Changing a nanobody against a CYTH domain-containing protein

Target, a CYTH domain-containing protein from the Patescibacteria group: MKLHFKGQYQSNPRMLMRRCSYAEIRTREVSYARRLGGLEYPRFHAYVELTDDGFTVNLHLDQKRPSYGTHTAHSGEYEGELVESEGRRIKTVIEGMRLKK

Starting binder, a nanobody (VHH): QVQLQESGGGLVQAGGSLRLSCAASGRINSNAFMAWFRQTPGKEREFVAAISLSSGSTLYADSVKGRLTISRGNAKNTVSLQMNVLKPDDTAVYYCAAIQVRGPGQYTYWGQGTQVTVSS

The site on the target includes a helical stretch with Arg18 and Arg19, followed by Ser21 in a loop, and another helical stretch with Glu81, Leu82, Ser85, Glu86, Arg88 and Arg89. Strands contribute Arg34, Arg35, Phe44 and Leu61, while loops supply Leu36, Gly37, Pro42 and Gln63. Residues are numbered sequentially along each chain, without an antibody numbering scheme.

All structures and binding effects described here are inferred by computation, and none is observed experimentally. Each mutant is made from the best design so far, called the reference, and compared with it. The first reference is the starting nanobody, which cannot be placed on the target with confidence.

1. What does L59I, in CDR2, do to the starting nanobody? Result: The change is predicted to be neutral and is not kept. Isoleucine preserves the size and hydrophobicity of binder Leu59 while moving its branch nearer the backbone. Neither design has a reliable binding position, so their contacts cannot be compared.

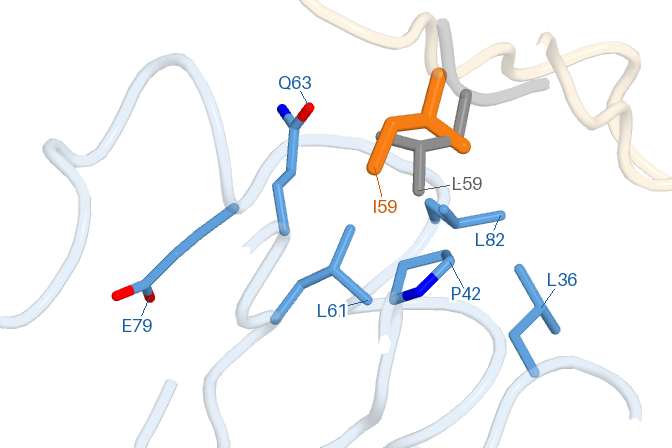
L59I with target Pro42, Leu61, Gln63 and Leu82; in close-ups, the old side chain is gray, the new one orange and the target's residues blue. In every panel, a dashed line is a polar contact in that particular model; a bond that most other predictions lack is treated as absent in the text.

2. How does F33I, in CDR1, affect the design? Result: The mutant is a far better predicted binder and becomes the reference. The nanobody now takes a defined position, with its Ile33 against target Leu36 and Phe44. A compact aliphatic side chain may fit this hydrophobic patch better than a rigid ring, although the uncertain placement of binder Phe33 prevents a direct comparison.

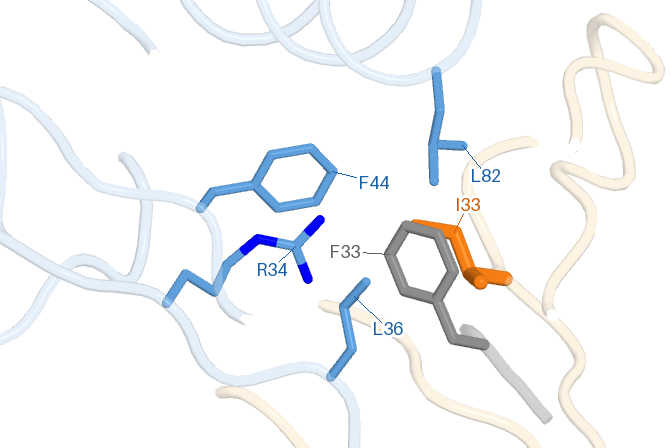
F33I with target Arg34, Leu36, Phe44 and Leu82.

3. What follows from combining S57P and L59M in CDR2 with P104H in CDR3? Result: The modelled interface deteriorates, and the reference stands. Binder Pro57 still lies against target Glu81 and Leu82 but cannot make serine's hydrogen bond to the Glu81 backbone. Binder Met59 trades target Tyr78 for Pro42, and binder His104 adds contact with target Arg19. Elsewhere, the nanobody loses contacts with target Gly37 and Leu39 and a hydrogen bond to Ser21. No single change can be blamed.

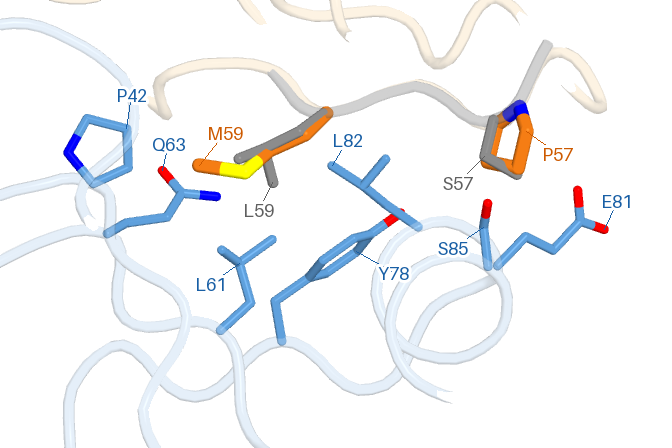
L59M and S57P with target Pro42, Leu61, Gln63, Tyr78, Glu81 and Leu82.

4. How does the pair S57G, in CDR2, and G105T, in CDR3, fare? Result: The mutant is predicted to bind more tightly, and both changes carry forward. Binder Gly57 gives up the hydrogen bond to target Glu81 and only grazes the helix, while binder Thr105 retains a backbone bond to target Ser21. Binder Ser55 loses its bond to target Ser85, but binder Ile33 now reaches target Leu82, and binder Leu59 reaches target Pro42 and Glu79. Glycine may let CDR2 settle differently, though either change could account for the gain.

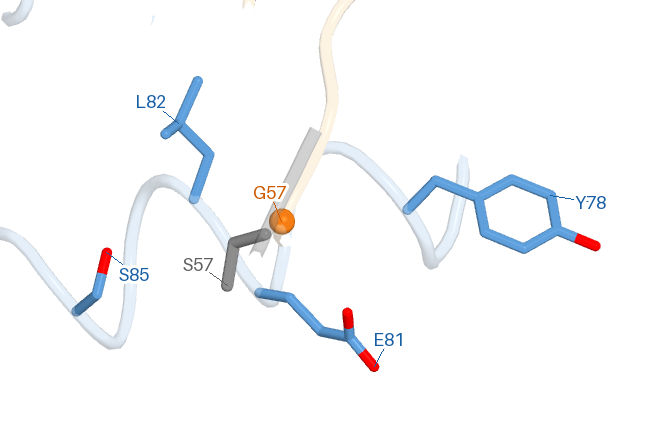
S57G with target Tyr78, Glu81, Leu82 and Ser85.

5. What is the effect of P104D, in CDR3? Result: The change is predicted to be tolerated, without benefit, so proline stays. Like proline, binder Asp104 rests on target Arg19 and bonds to target Ser21 through its backbone. Despite the opposite charges, no salt bridge appears. Another backbone bond to target Ser21 simply passes from binder Gly103 to Gln106.

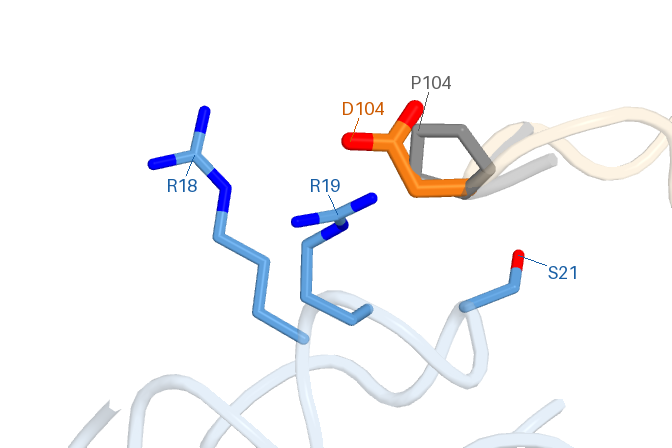
P104D with target Arg18, Arg19 and Ser21.

6. What happens when S52Y, in CDR2, joins V101P and P104Y, in CDR3? Result: The modelled interface improves, and this mutant becomes the reference. Binder Ser52 only skims the target helix, whereas Tyr52 lies across target Leu82, Ser85 and Glu86 and hydrogen-bonds to Glu86. Binder Pro101 keeps valine's contacts with target Arg34 and Arg89, though not Ser21. Binder Tyr104 gives up a backbone bond to target Ser21 but covers both Arg18 and Arg19, whose flat charged groups suit an aromatic ring. Binder Arg102 and Gly103 gain backbone bonds to target Ser21, and binder Ser55 regains target Ser85, while a few hydrophobic contacts disappear. The credit belongs to the set.

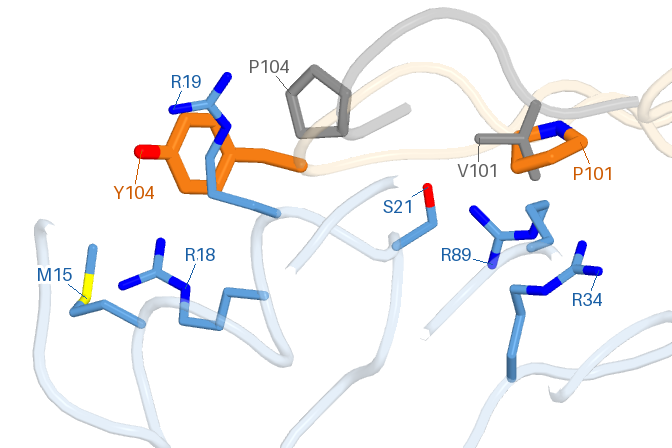
P104Y and V101P with target Arg18, Arg19, Ser21, Arg34 and Arg89.

7. How does the design respond to S55R, in CDR2, with T108K, in CDR3? Result: The pair is predicted to impair binding severely and is discarded. Binder Ser55 hydrogen-bonds to target Ser85, but Arg55 loses that bond and brings its positive charge against target Arg88. Binder Lys108 gains a bond to the backbone of target Gly37, which threonine hardly reaches, while binder Arg102 loses its bond to target Ser21. Charge repulsion is a plausible cause, although the changes are not tested separately.

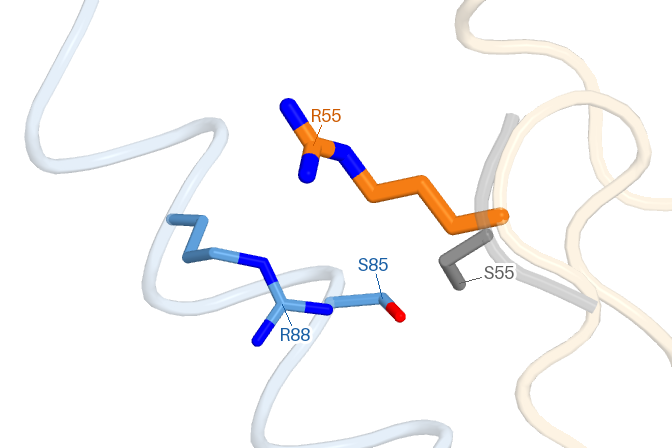
S55R with target Ser85 and Arg88.

8. What does G103L do in CDR3? Result: Predicted binding is about the same, and glycine is retained. Binder Gly103 uses its backbone to hydrogen-bond with target Ser21, whereas Leu103 loses that bonding and leans on target Arg19. The new packing may roughly offset the lost polar contact.

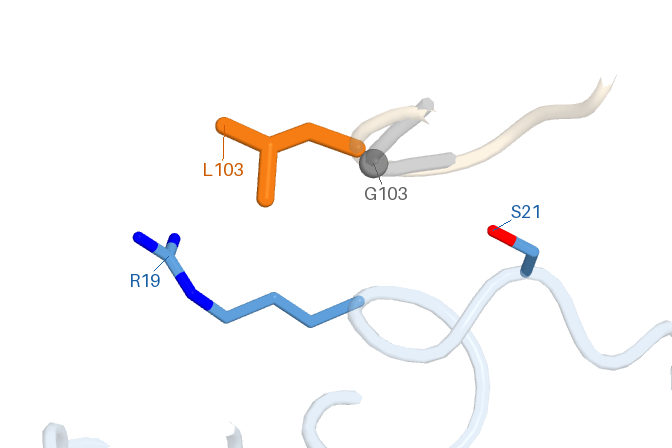
G103L with target Arg19 and Ser21.

9. What comes of G57F, in CDR2, together with Y104I, in CDR3? Result: The mutant is a poorer predicted binder and is set aside. Binder Phe57 presses on target Glu81, where glycine only brushes the helix. Binder Ile104 touches the same target residues as tyrosine, Arg18 and Arg19, but without a ring. The contacts do not explain the decline, which could reflect either added bulk at 57 or lost aromatic character at 104.

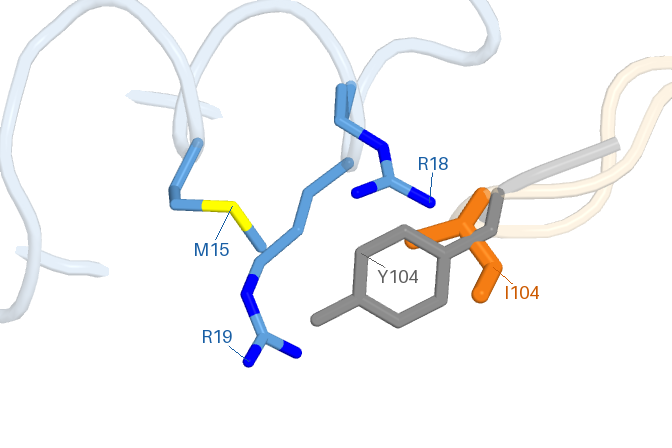
Y104I with target Met15, Arg18 and Arg19.

10. How does Y52R, in CDR2, compare with the reference? Result: It is predicted to bind more weakly, so tyrosine stays. Binder Arg52 forms a salt bridge with target Glu86 and a hydrogen bond to Ser85, but loses tyrosine's packing on Leu82 and sits near the positive Arg34 and Arg89. Binder Ser55 also loses its bond to target Ser85, although binder Ile33 gains hydrophobic contacts. The salt bridge apparently cannot repay the lost packing and nearby repulsion.

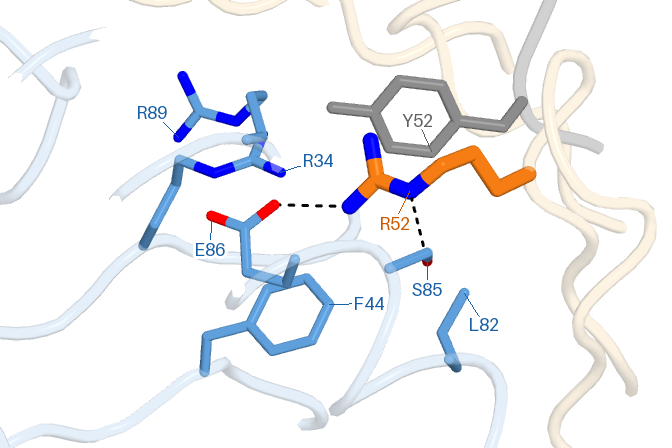
Y52R with target Arg34, Leu82, Ser85, Glu86 and Arg89.

11. What is the outcome of P101D, in CDR3? Result: The change is predicted to be damaging and is dropped. Binder Asp101 replaces proline's packing on target Arg34 and Arg89 with salt bridges to both, and it hydrogen-bonds to target Ser21. However, binder Arg102 and Gly103 lose their backbone bonds to that serine. Proline may hold the loop in a shape that is worth more than the added charge pairs.

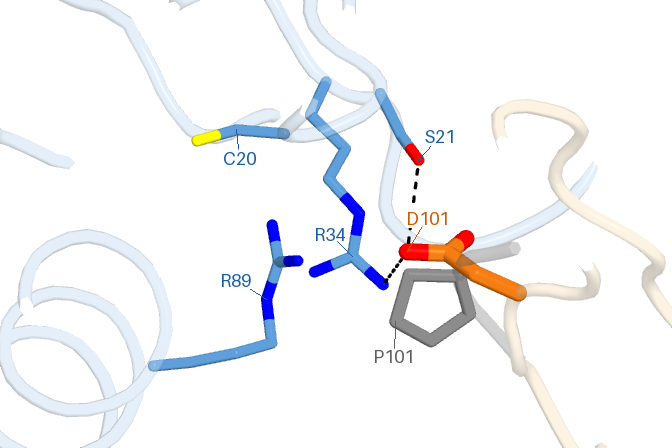
P101D with target Ser21, Arg34 and Arg89.

12. What happens with Y52F and L59I in CDR2, plus I99E in CDR3? Result: The mutant is a far poorer predicted binder and is not kept. It has no dependable position on the target, so only the old contacts offer clues. Binder Phe52 lacks the hydroxyl available to bond with target Glu86, binder Ile59 reshapes a side chain that meets target Leu61, Gln63 and Leu82, and binder Glu99 puts a charge where isoleucine touches target Leu36. Any of these could contribute.

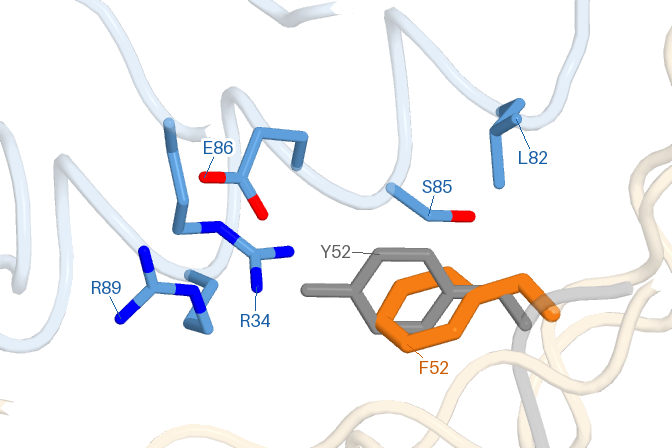
Y52F with target Leu82, Ser85, Glu86 and Arg89.

13. How does Y52E, in CDR2, fare alongside Y104G and Q106L, in CDR3? Result: The modelled interface deteriorates sharply, and the reference is unchanged. The nanobody can no longer be placed reliably. Binder Glu52 could repel target Glu86, and binder Gly104 has no side chain to cover target Arg18 and Arg19. Binder Leu106 lacks the amide with which glutamine can bond to target Arg34 and the Arg35 backbone. Their separate effects are unknown.

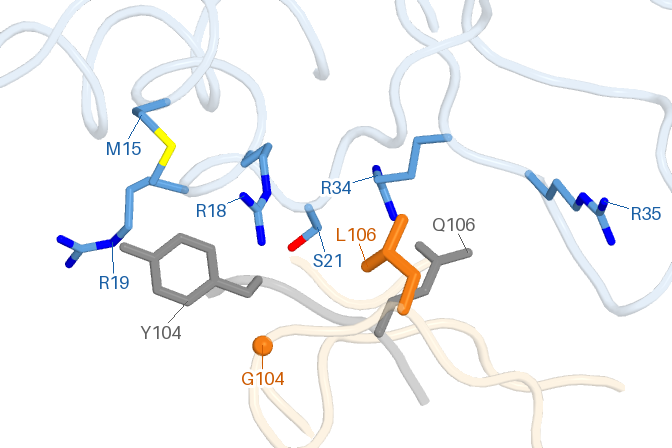
Q106L and Y104G, with the mutant laid onto the reference's pose, beside target Arg18, Arg19, Arg34 and Arg35.

14. What does Y52V, in CDR2, do on its own? Result: It is predicted to impair binding and is not adopted. Binder Val52 still touches target Leu82 and Ser85 but loses both the packing and the hydrogen bond with Glu86. Together with the arginine mutant, this suggests that the position benefits from tyrosine's combination of a broad nonpolar face and a polar tip.

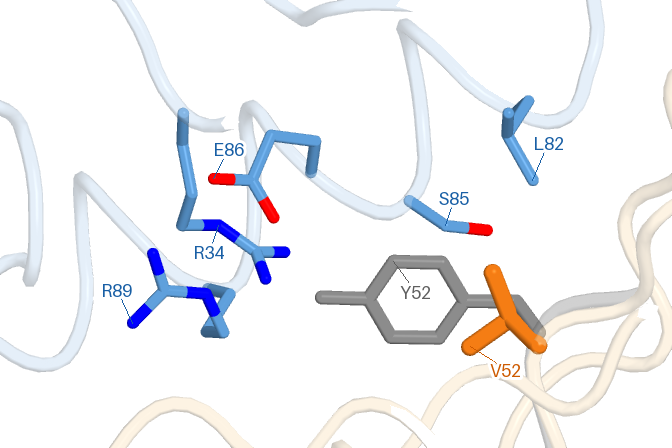
Y52V with target Leu82, Ser85 and Glu86.

15. What follows from L59V, in CDR2, with Y104W and T108I, in CDR3? Result: The set is predicted to be tolerated but offers no advantage, so the reference stands. The shorter binder Val59 keeps target Leu61 and Leu82 and loses Gln63. Binder Trp104 adds target Met15 to the two arginines, binder Ile108 settles on target Gly37, and binder Glu44 meets target Leu39. These gains and losses may cancel.

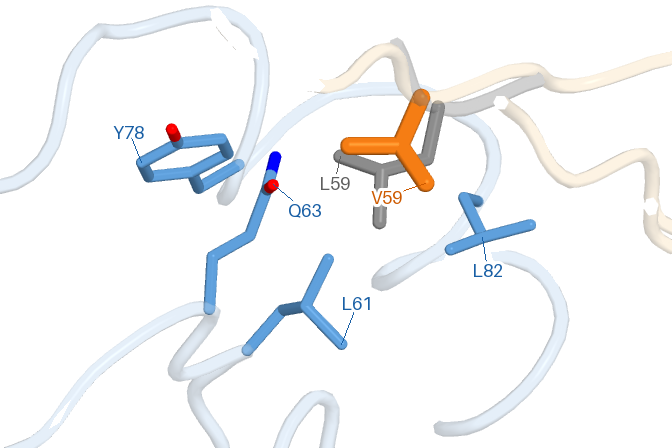
L59V with target Leu61, Gln63, Tyr78 and Leu82.

16. What is the effect of G57L, in CDR2? Result: The mutant is predicted to bind far more weakly, and glycine stays. Binder Gly57 lightly touches target Glu81, Leu82 and Ser85, whereas the leucine mutant has no reliable placement. Space against the helix may be limited, consistent with the setbacks of the mutants carrying proline or phenylalanine here. Size cannot be the whole explanation, since the phenylalanine mutant keeps a defined position.

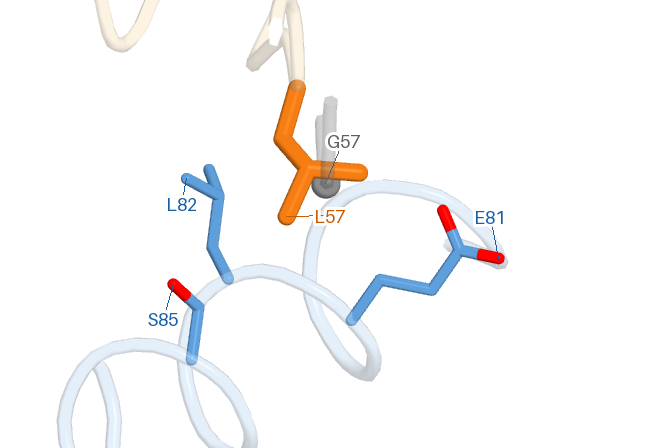
G57L with target Glu81, Leu82 and Ser85.

17. How do I33V in CDR1, A50L in CDR2 and T108V in CDR3 act together? Result: The modelled interface is about as good as before, and none is carried forward. Binder Val33 touches target Leu36 instead of Phe44, which binder Tyr52 now reaches. Binder Leu50 meets target Leu36 and Leu82, where alanine only skims Leu82. Binder Val108 makes no lasting contact, while binder Phe37 gains target Gly37 and Leu39. The hydrophobic patch seems to accept more than one arrangement of aliphatic side chains.

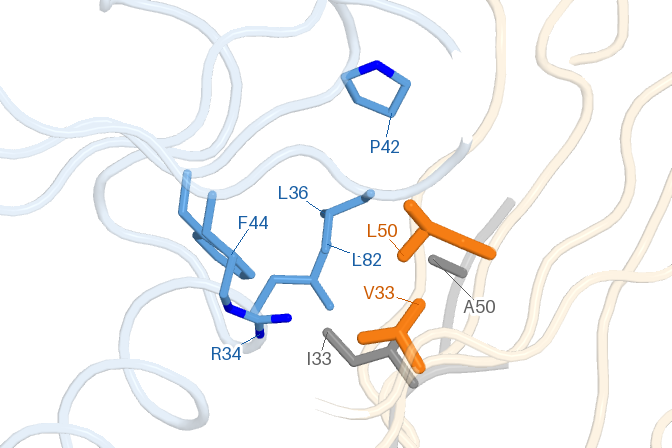
I33V and A50L with target Leu36, Phe44 and Leu82.

18. What happens when Y52R and T58A, in CDR2, are combined with R102K, in CDR3? Result: The mutant is a poorer predicted binder, and the reference stands. Binder Arg52 again pairs with target Glu86 at the price of leaving Leu82 and approaching Arg34 and Arg89. Binder Ala58 loses threonine's backbone bond to target Glu81, while binder Lys102 preserves the one to target Ser21. Since Y52R alone is predicted to be damaging, it may be enough to explain this outcome.

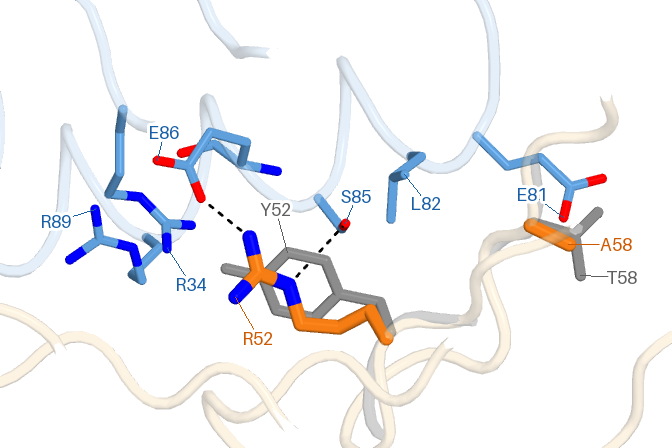
Y52R and T58A with target Arg34, Glu81, Leu82, Glu86 and Arg89.

The best design overall is mutant 6, which carries F33I, S52Y, S57G, V101P, P104Y and G105T. It is a far better predicted binder than the starting nanobody, and its interface is modelled with confidence.

Final sequence: QVQLQESGGGLVQAGGSLRLSCAASGRINSNAIMAWFRQTPGKEREFVAAIYLSSGGTLYADSVKGRLTISRGNAKNTVSLQMNVLKPDDTAVYYCAAIQPRGYTQYTYWGQGTQVTVSS

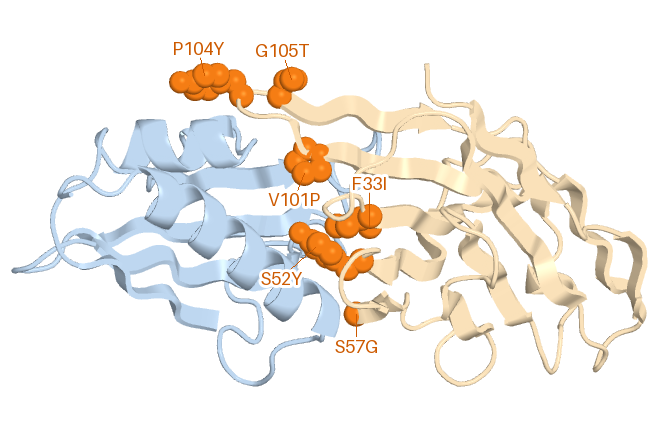
The final complex, with the target in pale blue, the binder in pale orange and the side chains that differ from the start as orange spheres.

For this target, the predictions favor a compact aliphatic residue at binder position 33, facing the patch around target Leu36 and Phe44. In CDR2, they favor Tyr52 spanning target Leu82 to Glu86, with glycine at 57 beside the helix. Binder Ser55 bonds to target Ser85 and binder Leu59 meets target Leu61, Gln63 and Leu82, although the evidence for needing these exact side chains is weaker.

In CDR3, the predictions favor Pro101 over aspartate against target Arg34 and Arg89, in a loop that presents the backbone of binder residues 102, 103 and 105 to target Ser21. Binder Ile99 covers target Leu36, and binder Gln106 supplies polar contacts to target Arg34 and Arg35. Binder position 104 appears more permissive, with tyrosine or tryptophan both lying on target Arg18 and Arg19.

The predictions argue against arginine or valine at binder position 52, leucine at 57 and, less certainly, a positive charge at 55 near target Arg88. On this arginine-rich surface, they favor preserving close packing and backbone hydrogen bonds over trading them for salt bridges.